# Designing a nanobody against archaeal elongation factor 1-beta

The target is elongation factor 1-beta from Archaea, a nucleotide exchange factor in protein synthesis. The site lies mostly on beta strands, where hydrophobic and charged side chains sit close together.

Target sequence, possibly a single domain: MGEVGMQYRVLPEGLDVDLDKLKHEIAKALPKEAALRASETRPVAYGLNALHVLIVIDDKKGGAEQIEDAISKVPGVQSVEIVEMGLL

Starting nanobody (VHH): EVQLLESGGGEVQPGGSLRLSCAASGFPVVLARMSWYRQAPGKQREWVSEIALFGRTNYAESVKGRFTISRDNAKNTLYLQMSSLRAEDTAVYYCAKGPLFGPPGEVDHWGQGTLVTVKP

Predicted structure:
Amino acid sequence: MGEVGMQYRVLPEGLDVDLDKLKHEIAKALPKEAALRASETRPVAYGLNALHVLIVIDDKKGGAEQIEDAISKVPGVQSVEIVEMGLL
Amino acid sequence: EVQLLESGGGEVQPGGSLRLSCAASGFPVVLARMSWYRQAPGKQREWVSEIALFGRTNYAESVKGRFTISRDNAKNTLYLQMSSLRAEDTAVYYCAKGPLFGPPGEVDHWGQGTLVTVKP
């Protein structure tokens, strides 16, 4: 039985959002069955960076909807978008 | 500390096969964009193949159908299975690591290379 991975692109509200802090707040906001496995900062435009995160979960059907919603409610998040999902 | 150690190169007749290995340490290969590049004498290093997050693979047109990239996550090893080899495949082959979410072609670590010689 493999883990399900989900890549999310998280856009911050502005240039003043500390992406390291945002990463940690996202990890804390996840449901207990999910974990942040990896993250990278990637440029978008005009000095703005997005935070890309790989979230893994044991129960694919039970967790995906909760994860996006949880991330979207973290202060400093403008938007969250699933980019890709798959088995690890 | 990231290390990439290639092996499996050698001499082979045209039409032959070789399997290259790249033992990785310092990171899990499943959490990186892993690639093979090659460099023939006097030419620029060129991209050959990649395997990305969730196992998606891509190949240069010149090797499509003849080469297969794969990985063994338990052994933390990247492979390139080469078949139907031609003289123009002669090159030093390099294992390359890129950022997990970065675009193709972004390399942050290189292996030492392993020489493949396809006799004329």

All structures and binding outcomes here are computed, not measured. Residues are numbered sequentially along each chain, without an antibody numbering scheme. Each design modifies the running best, initially the starting nanobody, whose three binding loops (CDR1, CDR2 and CDR3) all meet the target.

## 1. What does L100A+P103R do in CDR3?

Prediction: The design ranks worse. At the start, binder Leu100 makes a backbone hydrogen bond to target Glu40, and binder Pro103 grazes target Arg42. The variant cannot be placed reliably, so neither substitution can be singled out.

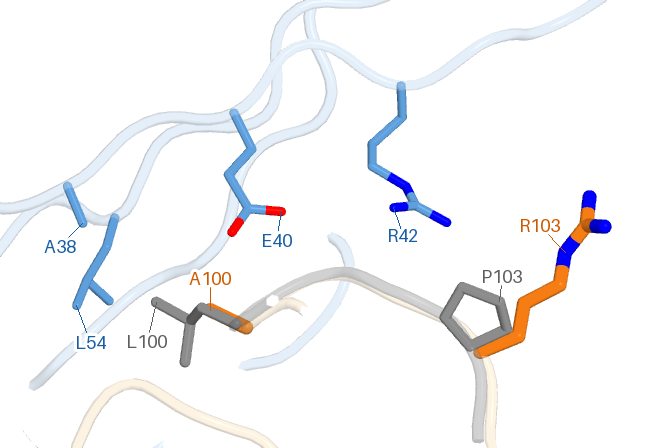
L100A+P103R near target Ala38, Glu40, Arg42 and Leu54, with old side chains gray, new ones orange and target residues blue. Each close-up shows one of several predicted models, with close polar atoms joined by dashes; the text goes by what most predictions agree on, which may be fewer bonds.

## 2. How does L53M+F101N fare?

Prediction: It is predicted to bind far worse. Leu53 in CDR2 rests on target Leu54, while Phe101 in CDR3 lies against target Gln7, Ser39, Glu40, His52, Val53 and Leu54. No dependable pose emerges. A small, polar asparagine probably cannot cover that patch, although the methionine may contribute.

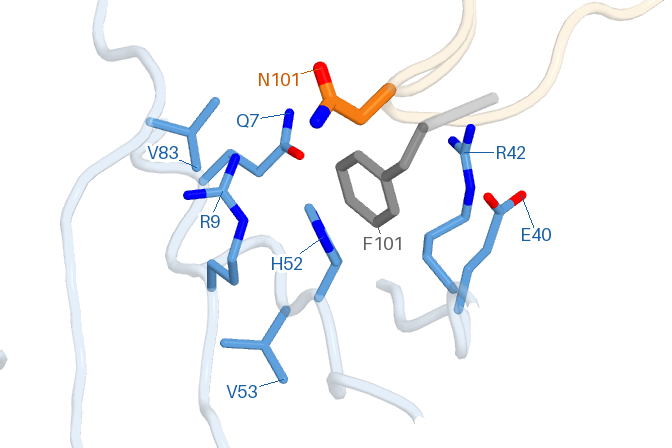
F101N among target residues including Gln7, Glu40, His52 and Val53.

## 3. What follows from L100I+P104R?

Prediction: The modelled interface improves, and this becomes the running best. In CDR3, Ile100 lacks leucine's backbone hydrogen bond and lightly touches target Ala38, Glu40 and Leu54. Binder position 104 has no lasting contact before or after, so the contacts do not explain the gain.

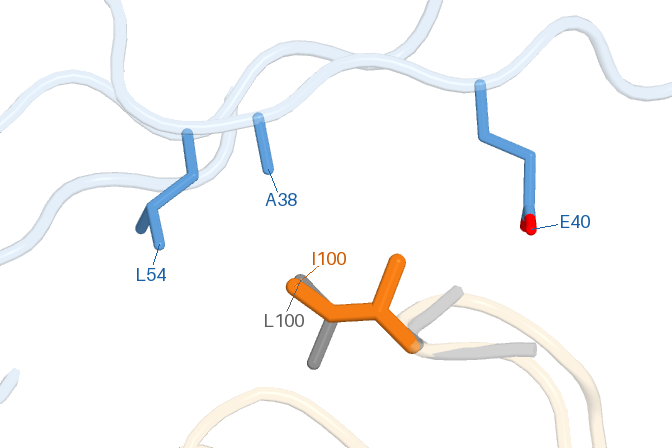
L100I beside target Ala38, Glu40 and Leu54.

## 4. What happens with G102V alone?

Prediction: Predicted binding is greatly reduced. Gly102 in CDR3 skims target Glu40 and Arg42, whereas valine presses against Arg42. Binder Ile100 also gains a backbone hydrogen bond to target Glu40, and binder Phe101 reaches target Ala38. Despite these additions, the loop may need glycine's small size or backbone freedom.

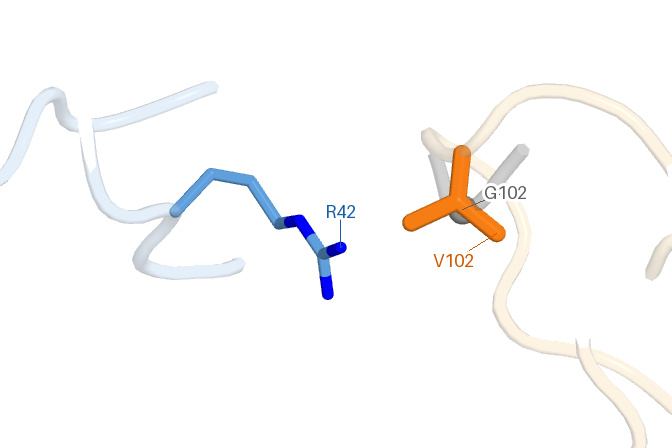
G102V next to target Arg42.

## 5. How does P103R+V107I compare?

Prediction: This design is predicted to bind better, and both CDR3 substitutions carry forward. Arg103 grazes target Arg42 as proline did, neither residue at binder position 107 holds a contact, and binder Phe101 loses its backbone hydrogen bond to target Glu40. None of this accounts for the improvement.

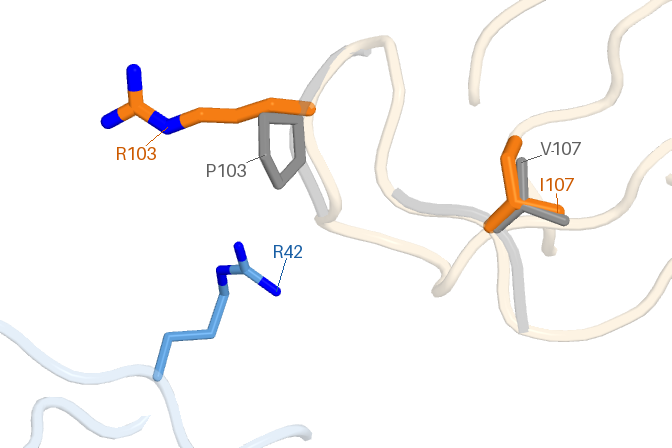
P103R+V107I with target Arg42.

## 6. Does P28S in CDR1 make a difference?

Prediction: Predicted binding is essentially unchanged, and the running best stays. Neither proline nor serine steadily engages the target. Binder Leu31 loses its packing against target Arg37, apparently at little cost.

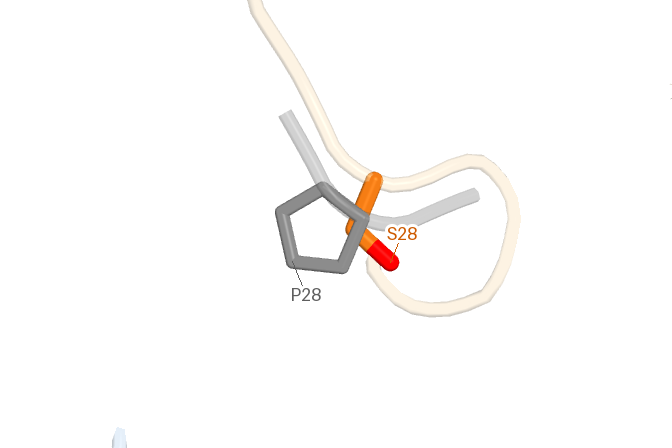
P28S, with no target residue near enough to draw.

## 7. What is the effect of L31E+F101E?

Prediction: The modelled interface deteriorates sharply. Glutamates replace the CDR1 leucine beside target Arg37 and the CDR3 ring lying on target His52, Val53 and Leu54, leaving the pose uncertain. Burying a charge at binder position 101 is plausibly costly, though the pair does not isolate it.

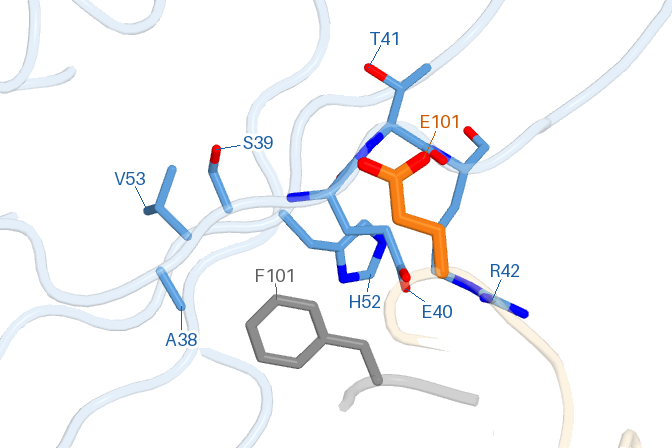
F101E, overlaid on the earlier design's pose, near target Ser39, Glu40, His52 and Val53.

## 8. Where does G102E+E106W rank?

Prediction: It ranks far worse. In CDR3, Glu102 makes a backbone hydrogen bond to target Arg42, which glycine only brushed, but Trp106 gives up the salt bridge to that arginine and finds no steady partner. Binder Leu31 also leaves target Arg37. Losing either the glycine or the charge pair could be responsible.

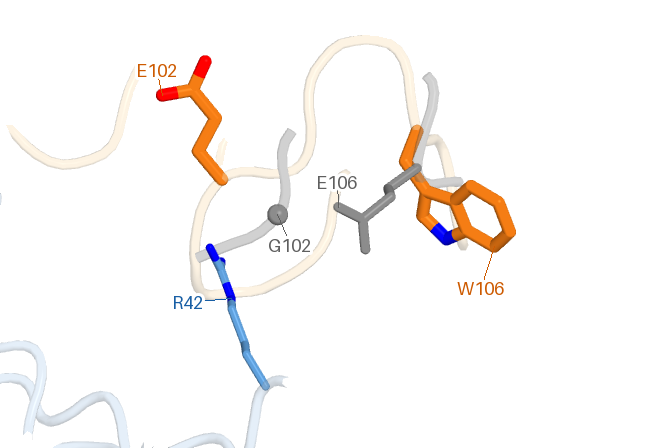
G102E+E106W around target Arg42.

## 9. What does G55S do in CDR2?

Prediction: Predicted binding is improved, and Ser55 joins the running best. Neither glycine nor serine keeps a target contact, but neighbouring binder Arg56 now packs against its salt-bridge partner, target Glu84. Serine may act indirectly by restricting the loop's shape.

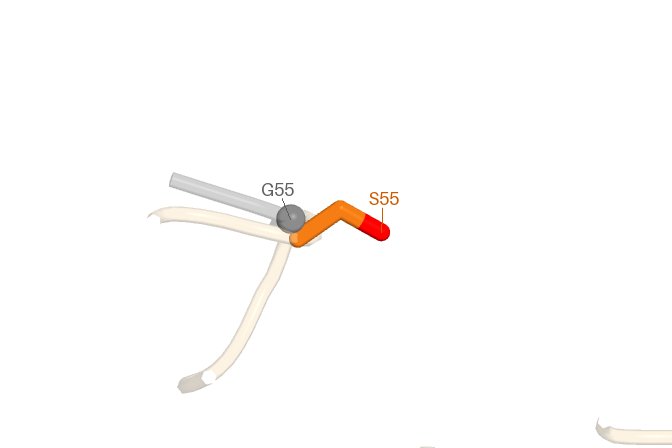
G55S, with no target residue within drawing distance.

## 10. What comes of P99Y?

Prediction: The nanobody is predicted to bind far worse. Pro99 in CDR3 lightly touches target Glu40 and Arg42, and the tyrosine variant has no trustworthy placement. Proline's constrained backbone may help shape the loop.

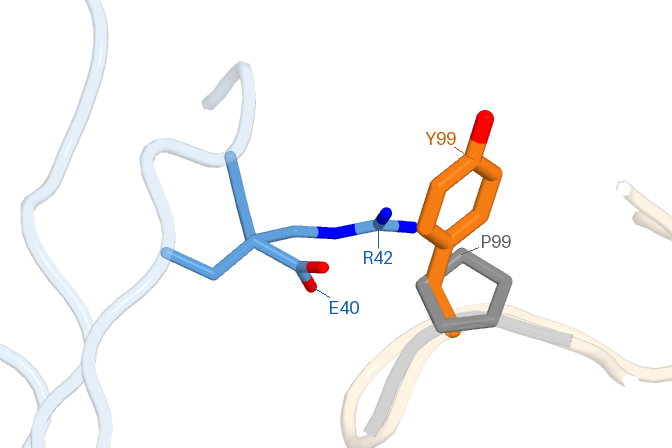
P99Y, overlaid on the earlier design's pose, beside target Glu40 and Arg42.

## 11. How does the model respond to F101Y+R103Q?

Prediction: Predicted binding is much reduced. Glutamine removes a CDR3 positive charge lying close to target Arg42, while tyrosine adds a hydroxyl to the broadly packed binder Phe101. The resulting pose is uncertain. The hydroxyl may fit the patch poorly, but its effect is not isolated.

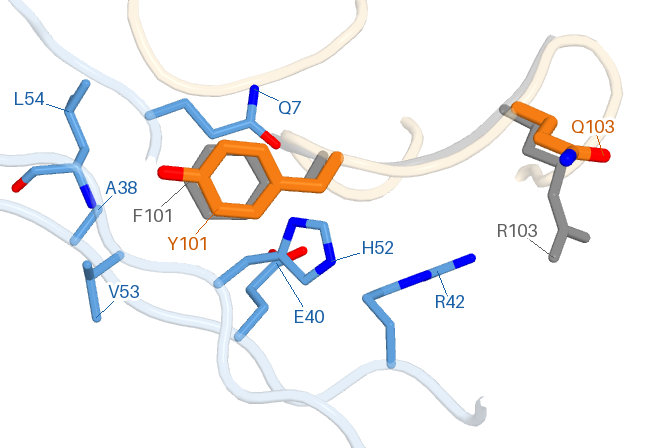
F101Y+R103Q with target residues including Gln7, Arg42, His52 and Leu54.

## 12. What about P99R+I100N?

Prediction: This pair ranks far worse. The original CDR3 residues make only glancing contacts around target Ala38, Glu40, Arg42 and Leu54, and the variant cannot be positioned with confidence. Losing proline's rigidity or isoleucine's hydrophobic bulk may unsettle the loop.

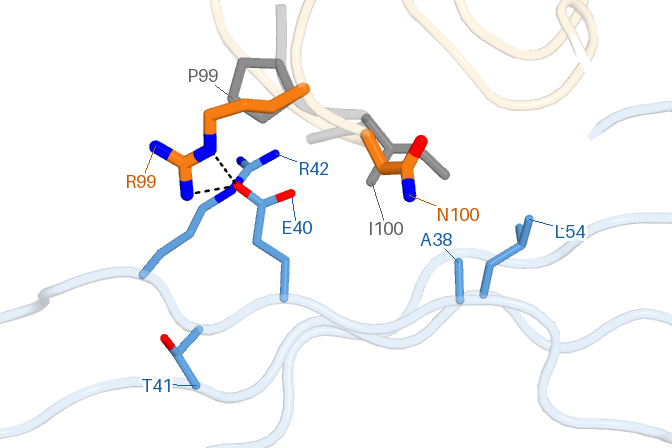
P99R+I100N near target Ala38, Glu40, Arg42 and Leu54.

## 13. What happens when L53F+F54L swaps two CDR2 residues?

Prediction: The modelled interface deteriorates greatly. Binder Phe54 originally covers target Gly5, Leu54, Glu84, Met85, Gly86 and Leu88, of which leucine keeps only Glu84, Met85 and Gly86. The new binder Phe53 takes over the rest, and binder Val30 reaches target Leu88, but binder Arg56 stops packing against target Glu84. Similar coverage seems not to make up for moving the ring.

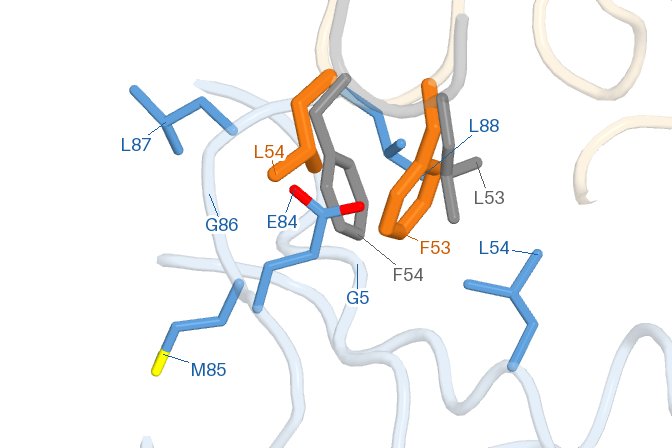
L53F+F54L against target Gly5, Leu54 and Glu84 through Leu88.

## 14. How does P99S+I100L perform?

Prediction: It is predicted to bind worse. In CDR3, Ser99 turns a light touch on target Glu40 into a hydrogen bond, while Leu100 grazes only target Ala38 and Leu54. Binder Phe101 adds packing against target Ala38 and a backbone hydrogen bond to target Arg42. These gains do not explain the decline, which may again reflect the missing proline.

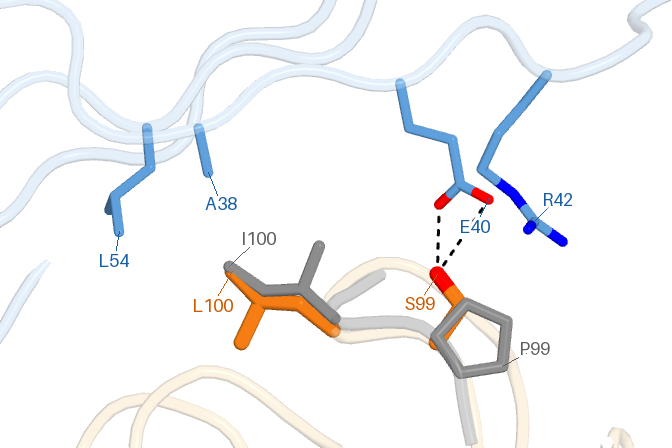
P99S+I100L beside target Ala38, Glu40, Arg42 and Leu54.

## 15. Does R103Y shift the ranking?

Prediction: It ranks about the same, so Arg103 stays in CDR3. Tyrosine removes the like charge near target Arg42 and only brushes that residue. This suggests that the charge is neither essential nor a major liability.

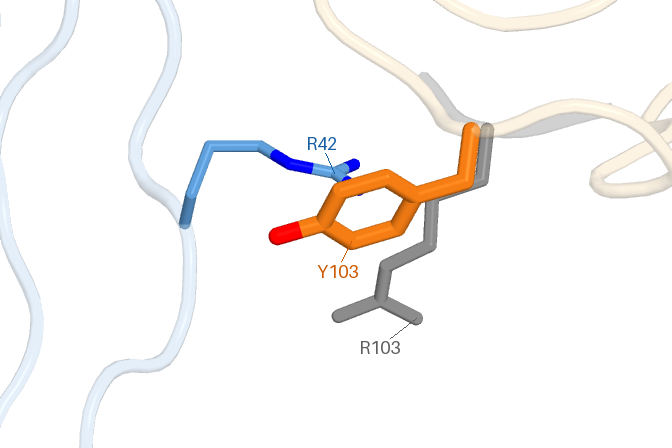
R103Y next to target Arg42.

## 16. What does V30T+L31I do in CDR1?

Prediction: Predicted binding is sharply reduced. Binder position 30 has no stable contact either way, while Ile31 trades leucine's packing against target Arg37 for a faint touch on target Leu54. Design 6 loses the Arg37 contact harmlessly, so altered branching or polarity within the loop may matter more.

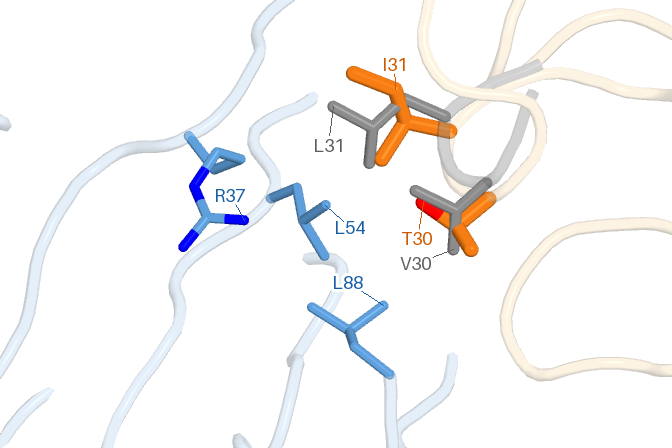
V30T+L31I near target Arg37, Leu54 and Leu88.

## 17. What results from S55G+R103G?

Prediction: The design ranks worse. Position 55 in CDR2 still has no steady contact, and Gly103 in CDR3 skims target Arg42 without the like charge. Undoing the favorable substitution of design 9 is a likely cause, although a more flexible CDR3 may contribute.

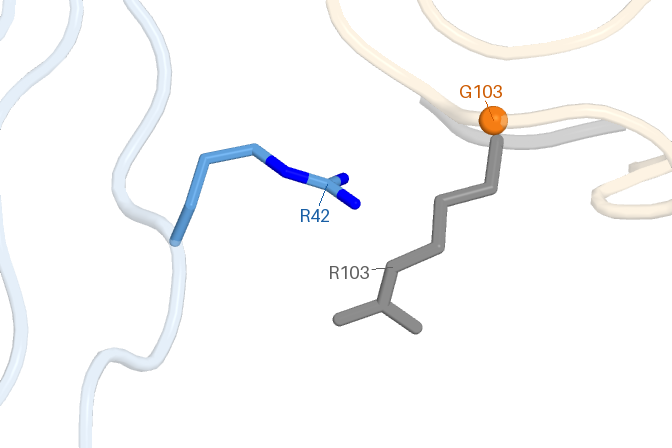
R103G beside target Arg42.

## What does this target want from a binder?

The overall best is design 9, which carries G55S+L100I+P103R+P104R+V107I. It is predicted to bind far better than the start, with a confidently modelled interface.

Final sequence: EVQLLESGGGEVQPGGSLRLSCAASGFPVVLARMSWYRQAPGKQREWVSEIALFSRTNYAESVKGRFTISRDNAKNTLYLQMSSLRAEDTAVYYCAKGPIFGRRGEIDHWGQGTLVTVKP

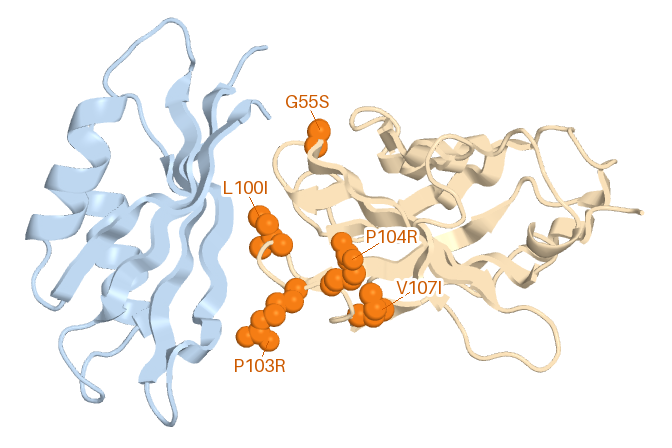
The final complex, with the target pale blue, the binder pale orange and side chains that differ from the start as orange spheres.

The predictions favor two phenylalanine anchors on the binder: Phe101 on the strands around target His52 to Leu54, and Phe54 on the patch around target Glu84 to Leu88. Binder Leu53 and Leu31 add aliphatic packing against target Leu54 and Arg37, respectively. Salt bridges join binder Arg56 to target Glu84 and binder Glu106 to target Arg42.

Within the binder's loops, the predictions favor Pro99, Gly102 and Ser55, probably for the backbone shapes they support. Ile100 with Arg104, and Arg103 with Ile107, earn credit only as pairs, and position 103 also accepts tyrosine. Every gain comes from positions with little or no direct contact.

The predictions argue against polar or charged replacements for binder Phe101, swapping the CDR2 leucine and phenylalanine, and replacing binder Leu31 or Glu106, although that evidence comes from paired substitutions. They also discourage giving up the CDR3 Pro99 or Gly102, even when the replacement makes more contact with the target.